Researcher: The target is a response regulator from Chitiniphilus, possibly just one domain of it.

Target sequence: MKRKVLIVEDNPDMLDCIAEELRYLGHDALLANGVPDALAHLANEPDIDLLLADLQLRAELNGEALARHALTMQPRLQVVIMSGFDASYLSEDGRQRFTLLRKPYSLEELNRVLSPAVPTP

Starting nanobody, numbered sequentially along the chain: QVQLVESGGGLVQAGGSLRLSCAASRSTVRILLMGWYRQAPGKQRELVADILEPGGTYYADSVKGRFTIARDNAKNTAYLQMNSLKPEDTAVYYCNAIILRGGARELWGQGTQVTVSS

Modelled complex:
């Protein structure tokens, strides 16, 4: 199923790489190199399916703040946080609400998190 | 041009309170997000708290329950109420705003020193 994915990554080479991986998997990508670009996309593009955001943006750990704001702006978003750190770097609430994609990840792992969220009992 | 005007810092004893203010110089610009970062000497700058135009908030774990952010959209002003201050809160606090003018632009205040003595 084709999805519209907002990628947030401040490293431009990594941003391009993830965009190519998404397109290979059959998805559309909107690219943001930081929080201002991401918020502009969220304000202007109402049909985003998934946010794929790095936890660490500009050396600050503010990807979780962005994800919470993104959900306020578009409540139906699915959120995936990318991180080289384990889940202990997310808040307690973030560990409950967000899917973590550990870096480095395989294409299979990326494809798995791009699937629609399935509620668990 | 839009500028951020900060006020409210200073020296306070541990357990005390301070209120920071940050006002945008023009009321006609739409501000999506306002908030504060802080930076202690020798440390990386960190997001403390921010607030979206409709009121959604974020707080760093280190300040949850002690700090409260609010905004007055009519005045394009944000406030950070800092209670139960600890020496670890000592830093320069920078107001930050993200505005929409065609695209998104990021604005920073000049910084306000907060010093918490034991």
């Amino acid at each position: 199923m084709k999805r519209k994915v907002l990628i947030v990554e401040d490293n431009p080479d990594m941003l391009d790489c993830i965009a190519e991986e998404l397109r290979y998997l059959g998805h559309d990508a909107l690219l943001a190199n930081g929080v201002p670009d991401a918020l502009a996309h969220l304000a202007n593009e109402p049909d985003i399916d998934l946010l794929l955001a790095d936890l660490q943006l500009r050396a600050e750990l503010n990807g979780e703040a962005l994800a919470r704001h993104a959900l306020t702006m578009q409540p139906r978003l699915q959120v995936v946080i990318m991180s080289g750190f384990d889940a202990s770097y997310l808040s307690e609430d973030g560990r409950q609400r967000f899917t973590l994609l550990r870096k480095p990840y395989s294409l299979e792992e990326l494809n798995r998190v791009l699937s629609p969220a399935v509620p668990t009992p | 041009q839009v500028q951020l005007v900060e006020s409210g810092g200073g020296l306070v004893q541990a357990g005390g309170s301070l209120r920071l203010s940050c006002a945008a110089s023009r009321s006609t610009v739409r501000i999506l997000l306002m908030g504060w970062y802080r930076q202690a000497p020798g440390k990386q700058r960190e997001l403390v708290a921010d607030i979206l135009e409709p009121g959604g908030t974020y707080y760093a774990d280190s300040v949850k329950g002690r700090f409260t952010i609010a905004r007055d959209n009519a005045k394009n002003t944000a406030y950070l109420q800092m209670n139960s201050l600890k020496p670890e809160d000592t830093a320069v606090y920078y107001c930050n705003a993200i505005i929409l003018r065609g695209g998104a632009r990021e604005l920073w205040g000049q910084g306000t020193q907060v010093t918490v003595s034991s």

Modeller: All structures and binding changes here come from a structure prediction model's assessment of each variant's interface, not from measurement.

Researcher: What does I98F, in the nanobody's CDR3, do?

Modeller: It is predicted to be neutral. Isoleucine lies against the target's V35, P36 and L39, and the larger ring keeps that hydrophobic patch while reaching L61. Elsewhere, gains such as a hydrogen bond from binder R30 to target N44 come with lost packing at binder D50 and Y58, so the changes may cancel. The starting design remains the reference.

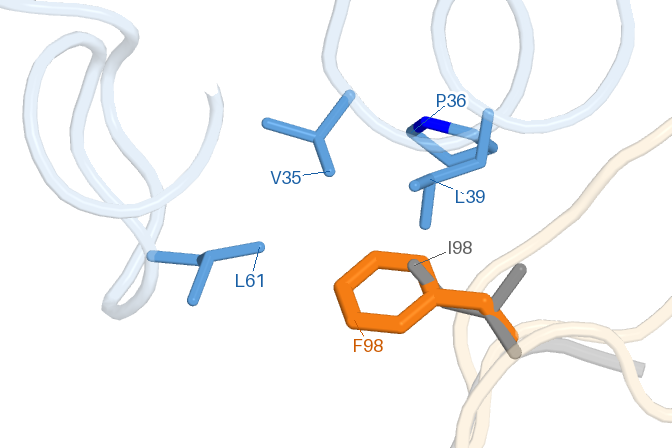
I98F beside target V35, P36, L39 and L61, with the old side chain gray, the new one orange and target residues blue. The close-ups each come from a single predicted structure, whose polar contacts are dashed; the description keeps to bonds found in a majority of the models.

Researcher: And D50E, in CDR2?

Modeller: That candidate is predicted to bind worse. Glutamate, like aspartate, hydrogen-bonds to target H69 and rests against it, but binder Y58 loses touch with target A65. The extra methylene may fit less comfortably, despite the unchanged charge.

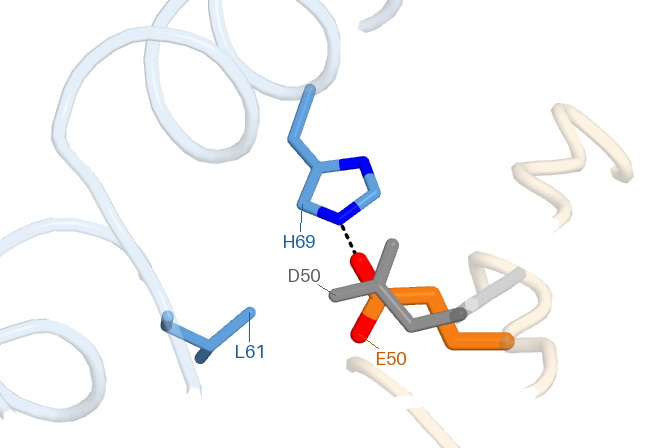
D50E with target L61 and H69.

Researcher: How does G56N fare, further along CDR2?

Modeller: It is predicted to be damaging. Glycine only grazes the target's H69 and T72, whereas asparagine sits against T72. The added contact does not pay off, perhaps because the loop relies on glycine's small size or backbone freedom.

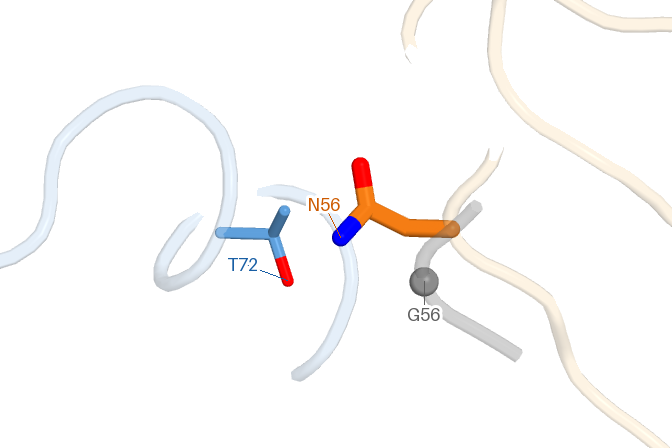
G56N next to target T72.

Researcher: What about an acidic residue there, G56E?

Modeller: This is predicted to be severely damaging. The model cannot place the nanobody reliably, so there are no new contacts to interpret. Losing glycine may again be costly, and a charge close to target T72 could add to the penalty.

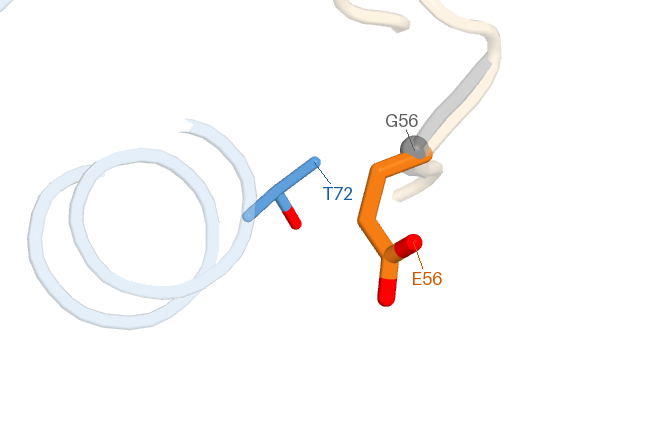
G56E overlaid on the reference pose, with target T72.

Researcher: What happens with L33F+I98F, in CDR1 and CDR3?

Modeller: The pair is predicted to bind far worse, with no dependable binding arrangement. In the reference, binder L33 bridges target L39 and H69, and I98 also touches L39. Since I98F alone is tolerated, suspicion falls on L33F, or on crowding between two rings aimed at the same patch.

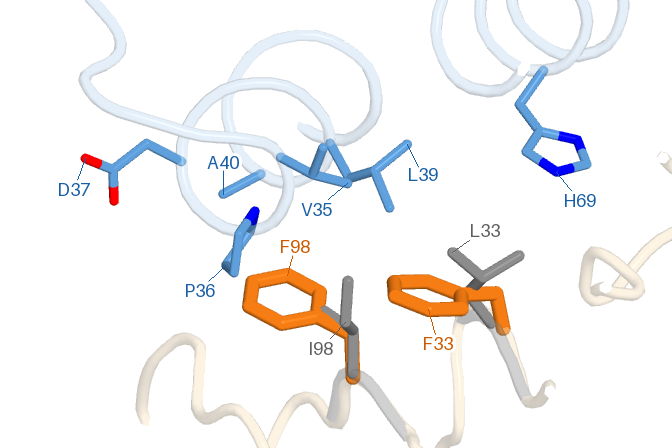
L33F+I98F overlaid on the reference pose, with target V35, P36, D37, L39, A40 and H69.

Researcher: And L33I+L52M, in CDR1 and CDR2?

Modeller: Together they are predicted to be strongly deleterious, and the docking becomes uncertain. Both original leucines touch target H69, with L52 also covering T72 and M73. The replacements are still hydrophobic, which suggests that shape matters here, though I cannot assign the loss to either mutation.

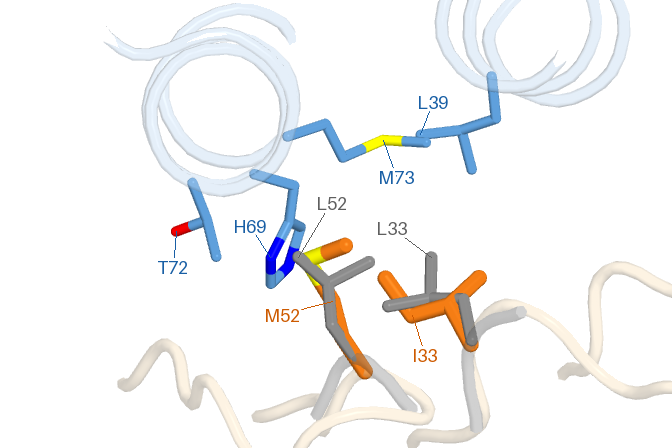
L33I+L52M with target L39, H69, T72 and M73.

Researcher: What does I98L do by itself?

Modeller: It is predicted to bind much worse, and no trustworthy complex emerges. Leucine has isoleucine's size but branches further from the backbone, which might alter the fit against target V35, P36 and L39. Yet phenylalanine branches there too and is tolerated, so the contacts leave this result unexplained.

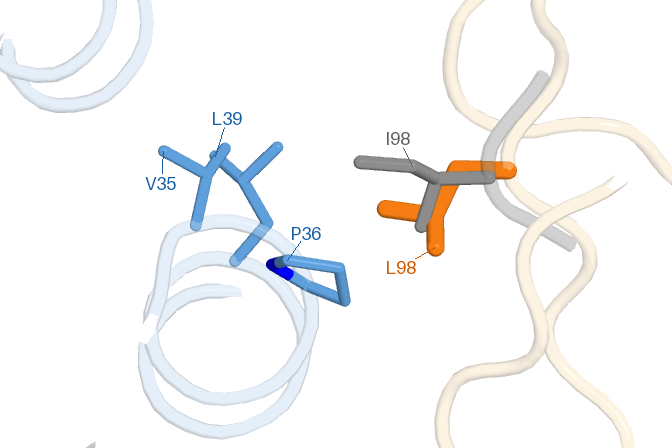
I98L with target V35, P36 and L39.

Researcher: How about A104P, in CDR3?

Modeller: That mutation is predicted to be beneficial. Alanine touches only target P36, while proline's ring extends the contact to A40. It offers a compact nonpolar surface to that helix and may also stiffen the binder's loop in a suitable shape. This candidate becomes the reference.

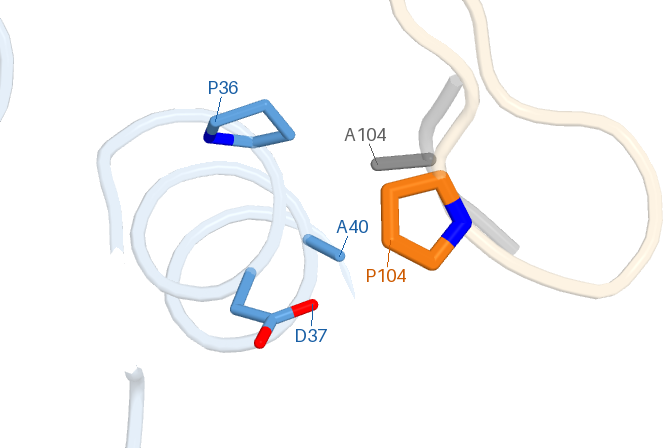
A104P with target P36, D37 and A40.

Researcher: With that proline in place, what does D50E do?

Modeller: Here it is predicted to be severely deleterious. The hydrogen bond and packing with target H69 persist, and binder P104 even picks up target D37. Those contacts do not account for such a drop, but the longer acid is disfavored in both backgrounds.

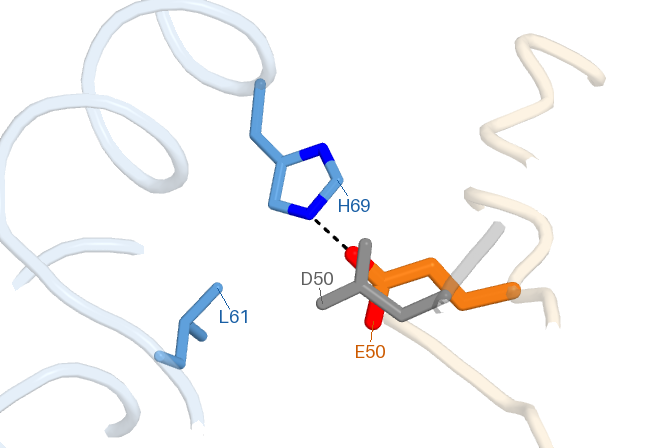
D50E in the A104P background, with target L61 and H69.

Researcher: And D50T at the same position?

Modeller: It is predicted to bind worse. Threonine still hydrogen-bonds to target H69 but no longer packs against it, while binder P104 again reaches target D37. Alongside the glutamate results, this suggests that a hydrogen bond is not enough, and that aspartate's combination of reach and charge suits the histidine.

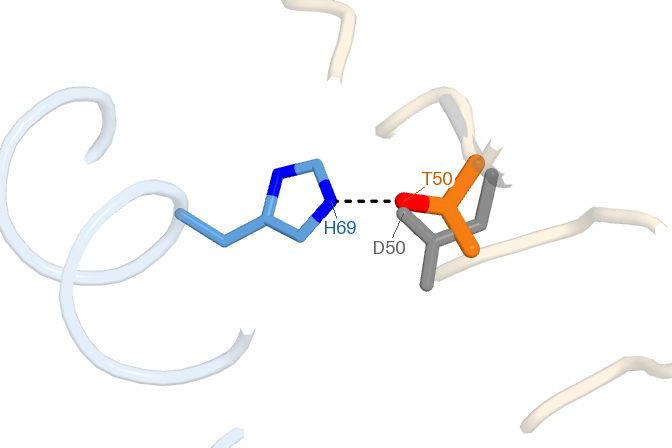
D50T facing target H69.

Researcher: Back in the CDR2 loop, what about G56Q?

Modeller: The change is predicted to be deleterious. Glutamine turns glycine's glancing approach into real contact with target T72, as asparagine does. With both amides and an acid all disfavored, I infer that the position prefers having no side chain.

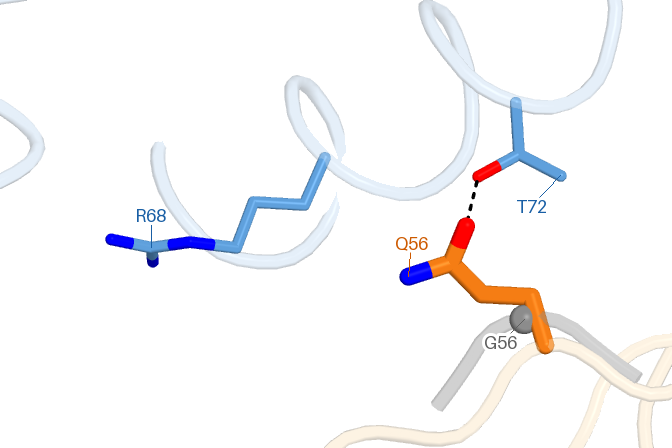
G56Q with target R68 and T72.

Researcher: What does Y58E do, at the end of CDR2?

Modeller: It is predicted to be advantageous. Tyrosine leans on the target's A65 and R68. Glutamate keeps both, adds H69 and forms a salt bridge with R68. Pairing with the arginine's positive charge is the likely benefit. The reference now carries Y58E+A104P.

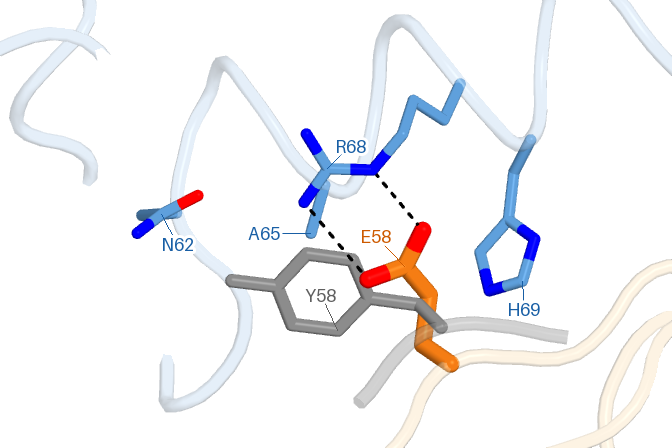
Y58E with target N62, A65, R68 and H69.

Researcher: How does the charge reversal R105E fare in CDR3?

Modeller: It is predicted to be tolerated. Neither arginine nor glutamate makes a lasting contact with the target, so extra negative charge seems to do little without a partner. The reference keeps R105.

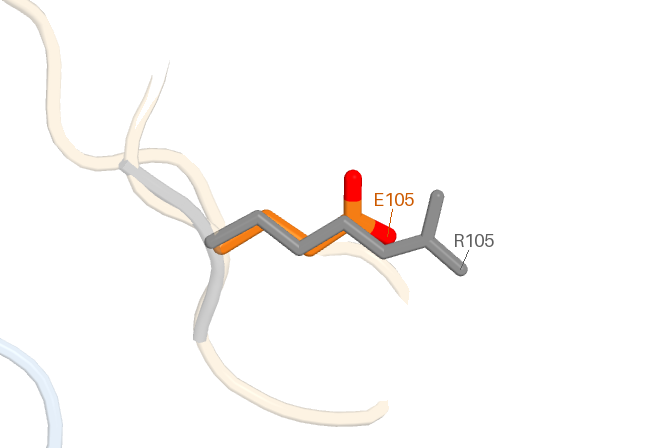
R105E, with no target residue close enough to be drawn.

Researcher: What about L33V+L100I, in CDR1 and CDR3?

Modeller: This candidate is predicted to bind far worse. The shorter valine loses target H69 and only brushes L39, whereas isoleucine at 100 preserves leucine's contact with target A40. Binder R45 gains packing on target E60, without rescuing the candidate. The gap at 33 is the likelier cause, although neither mutation appears alone.

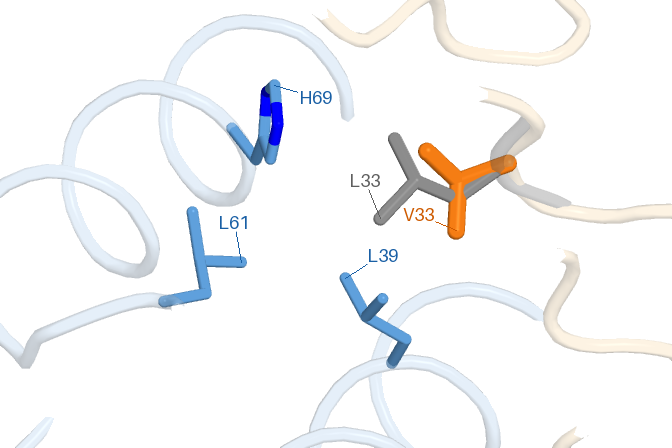
L33V, from the L33V+L100I candidate, with target L39, L61 and H69.

Researcher: And R101K, in CDR3?

Modeller: That swap is predicted to be neutral. It keeps the positive charge, and neither side chain engages the target consistently. The reference is unchanged.

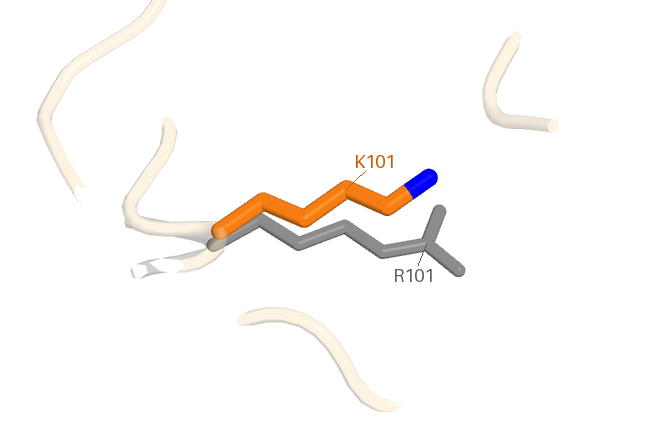
R101K, with no target residue near enough to show.

Researcher: What happens with L32F, in CDR1?

Modeller: It is predicted to be highly damaging, leaving the model unsure how the proteins meet. In the reference, leucine nestles against target L39 and A43. A broad, rigid ring may not fit against that stretch of helix.

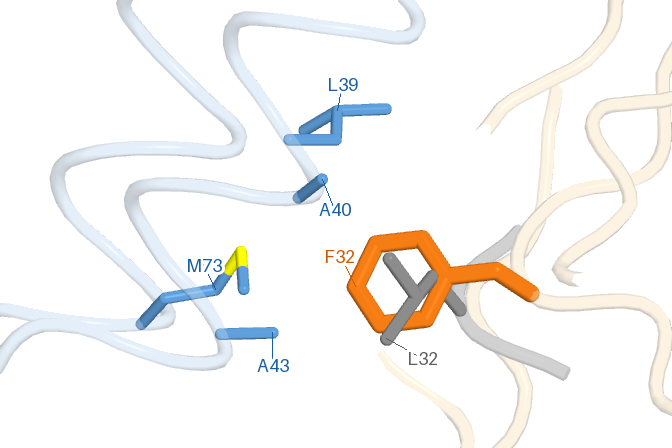
L32F with target L39, A40, A43 and M73.

Researcher: How does V29A+P54I do, in CDR1 and CDR2?

Modeller: The combination is predicted to bind better. Position 29 has no stable target contact as either residue. At 54, proline hardly reaches target T72, while isoleucine settles against T72 and M73, extending the nonpolar cover from binder L52. Binder E106 also gains packing on target P36. The isoleucine is a plausible source of the gain, but V29A could act through loop shape, and the two are not separated. Both enter the reference.

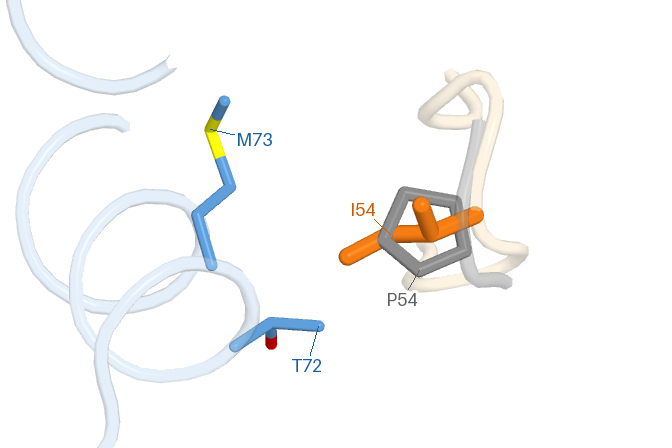
P54I, from the V29A+P54I candidate, with target T72 and M73.

Researcher: And T57V, in CDR2?

Modeller: It is predicted to be tolerated. Threonine and the similarly shaped valine both just skim target H69, so trading a hydroxyl for a methyl seems to matter little. The reference keeps T57.

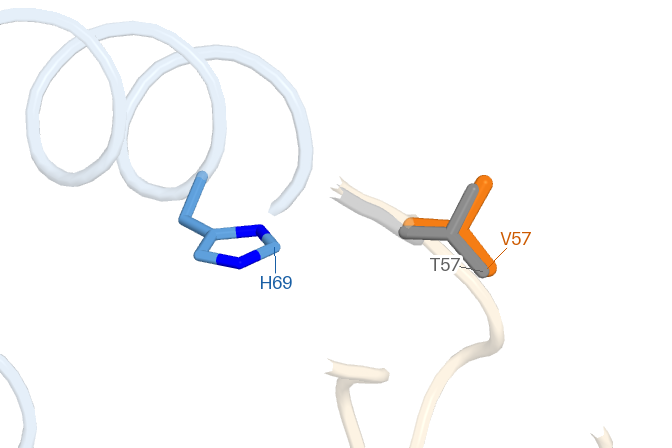
T57V near target H69.

Researcher: Which design comes out best overall?

Modeller: The one carrying V29A+P54I+Y58E+A104P. It is predicted to bind far better than the starting nanobody, and the model is confident in its interface.

Its sequence is: QVQLVESGGGLVQAGGSLRLSCAASRSTARILLMGWYRQAPGKQRELVADILEIGGTEYADSVKGRFTIARDNAKNTAYLQMNSLKPEDTAVYYCNAIILRGGPRELWGQGTQVTVSS

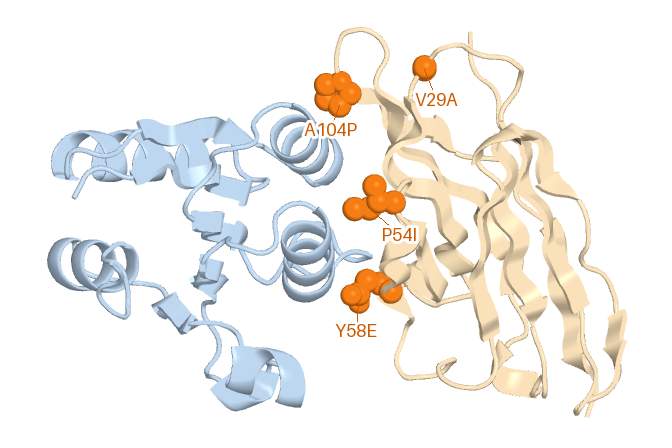
The final complex, with the target pale blue, the binder pale orange and side chains that differ from the start as orange spheres.

Researcher: So what does this target want from a binder?

Modeller: The predictions favor closely fitted nonpolar side chains on two helical patches, with acids placed against specific partners. On the first patch, binder L32, L33 and I98 surround target L39, with I98 also covering V35 and P36. L100 meets target A40, and proline at 104 fits against P36, D37 and A40. On the second, binder L52 and I54 cover target T72 and M73, while L33 links the patches by reaching H69.

Among polar contacts, the predictions favor aspartate at 50 for target H69 and glutamate at 58 for target R68. Binder E106 forms a salt bridge with target R58, and framework Y37 and R45 rest against target E60, though no mutation tests those positions.

They disfavor replacing glycine 56 with asparagine, glutamine or glutamate, replacing aspartate 50 with glutamate or threonine, and putting phenylalanine at 32 or leucine at 98. Every candidate that alters L33 is predicted to bind far worse, though always with a second mutation. The swaps at 57, 101 and 105, which have little or no target contact, make no clear difference. Across the modelled interface, an added contact or a conservative-looking swap is no guarantee, and the exact fit of each side chain appears to matter more.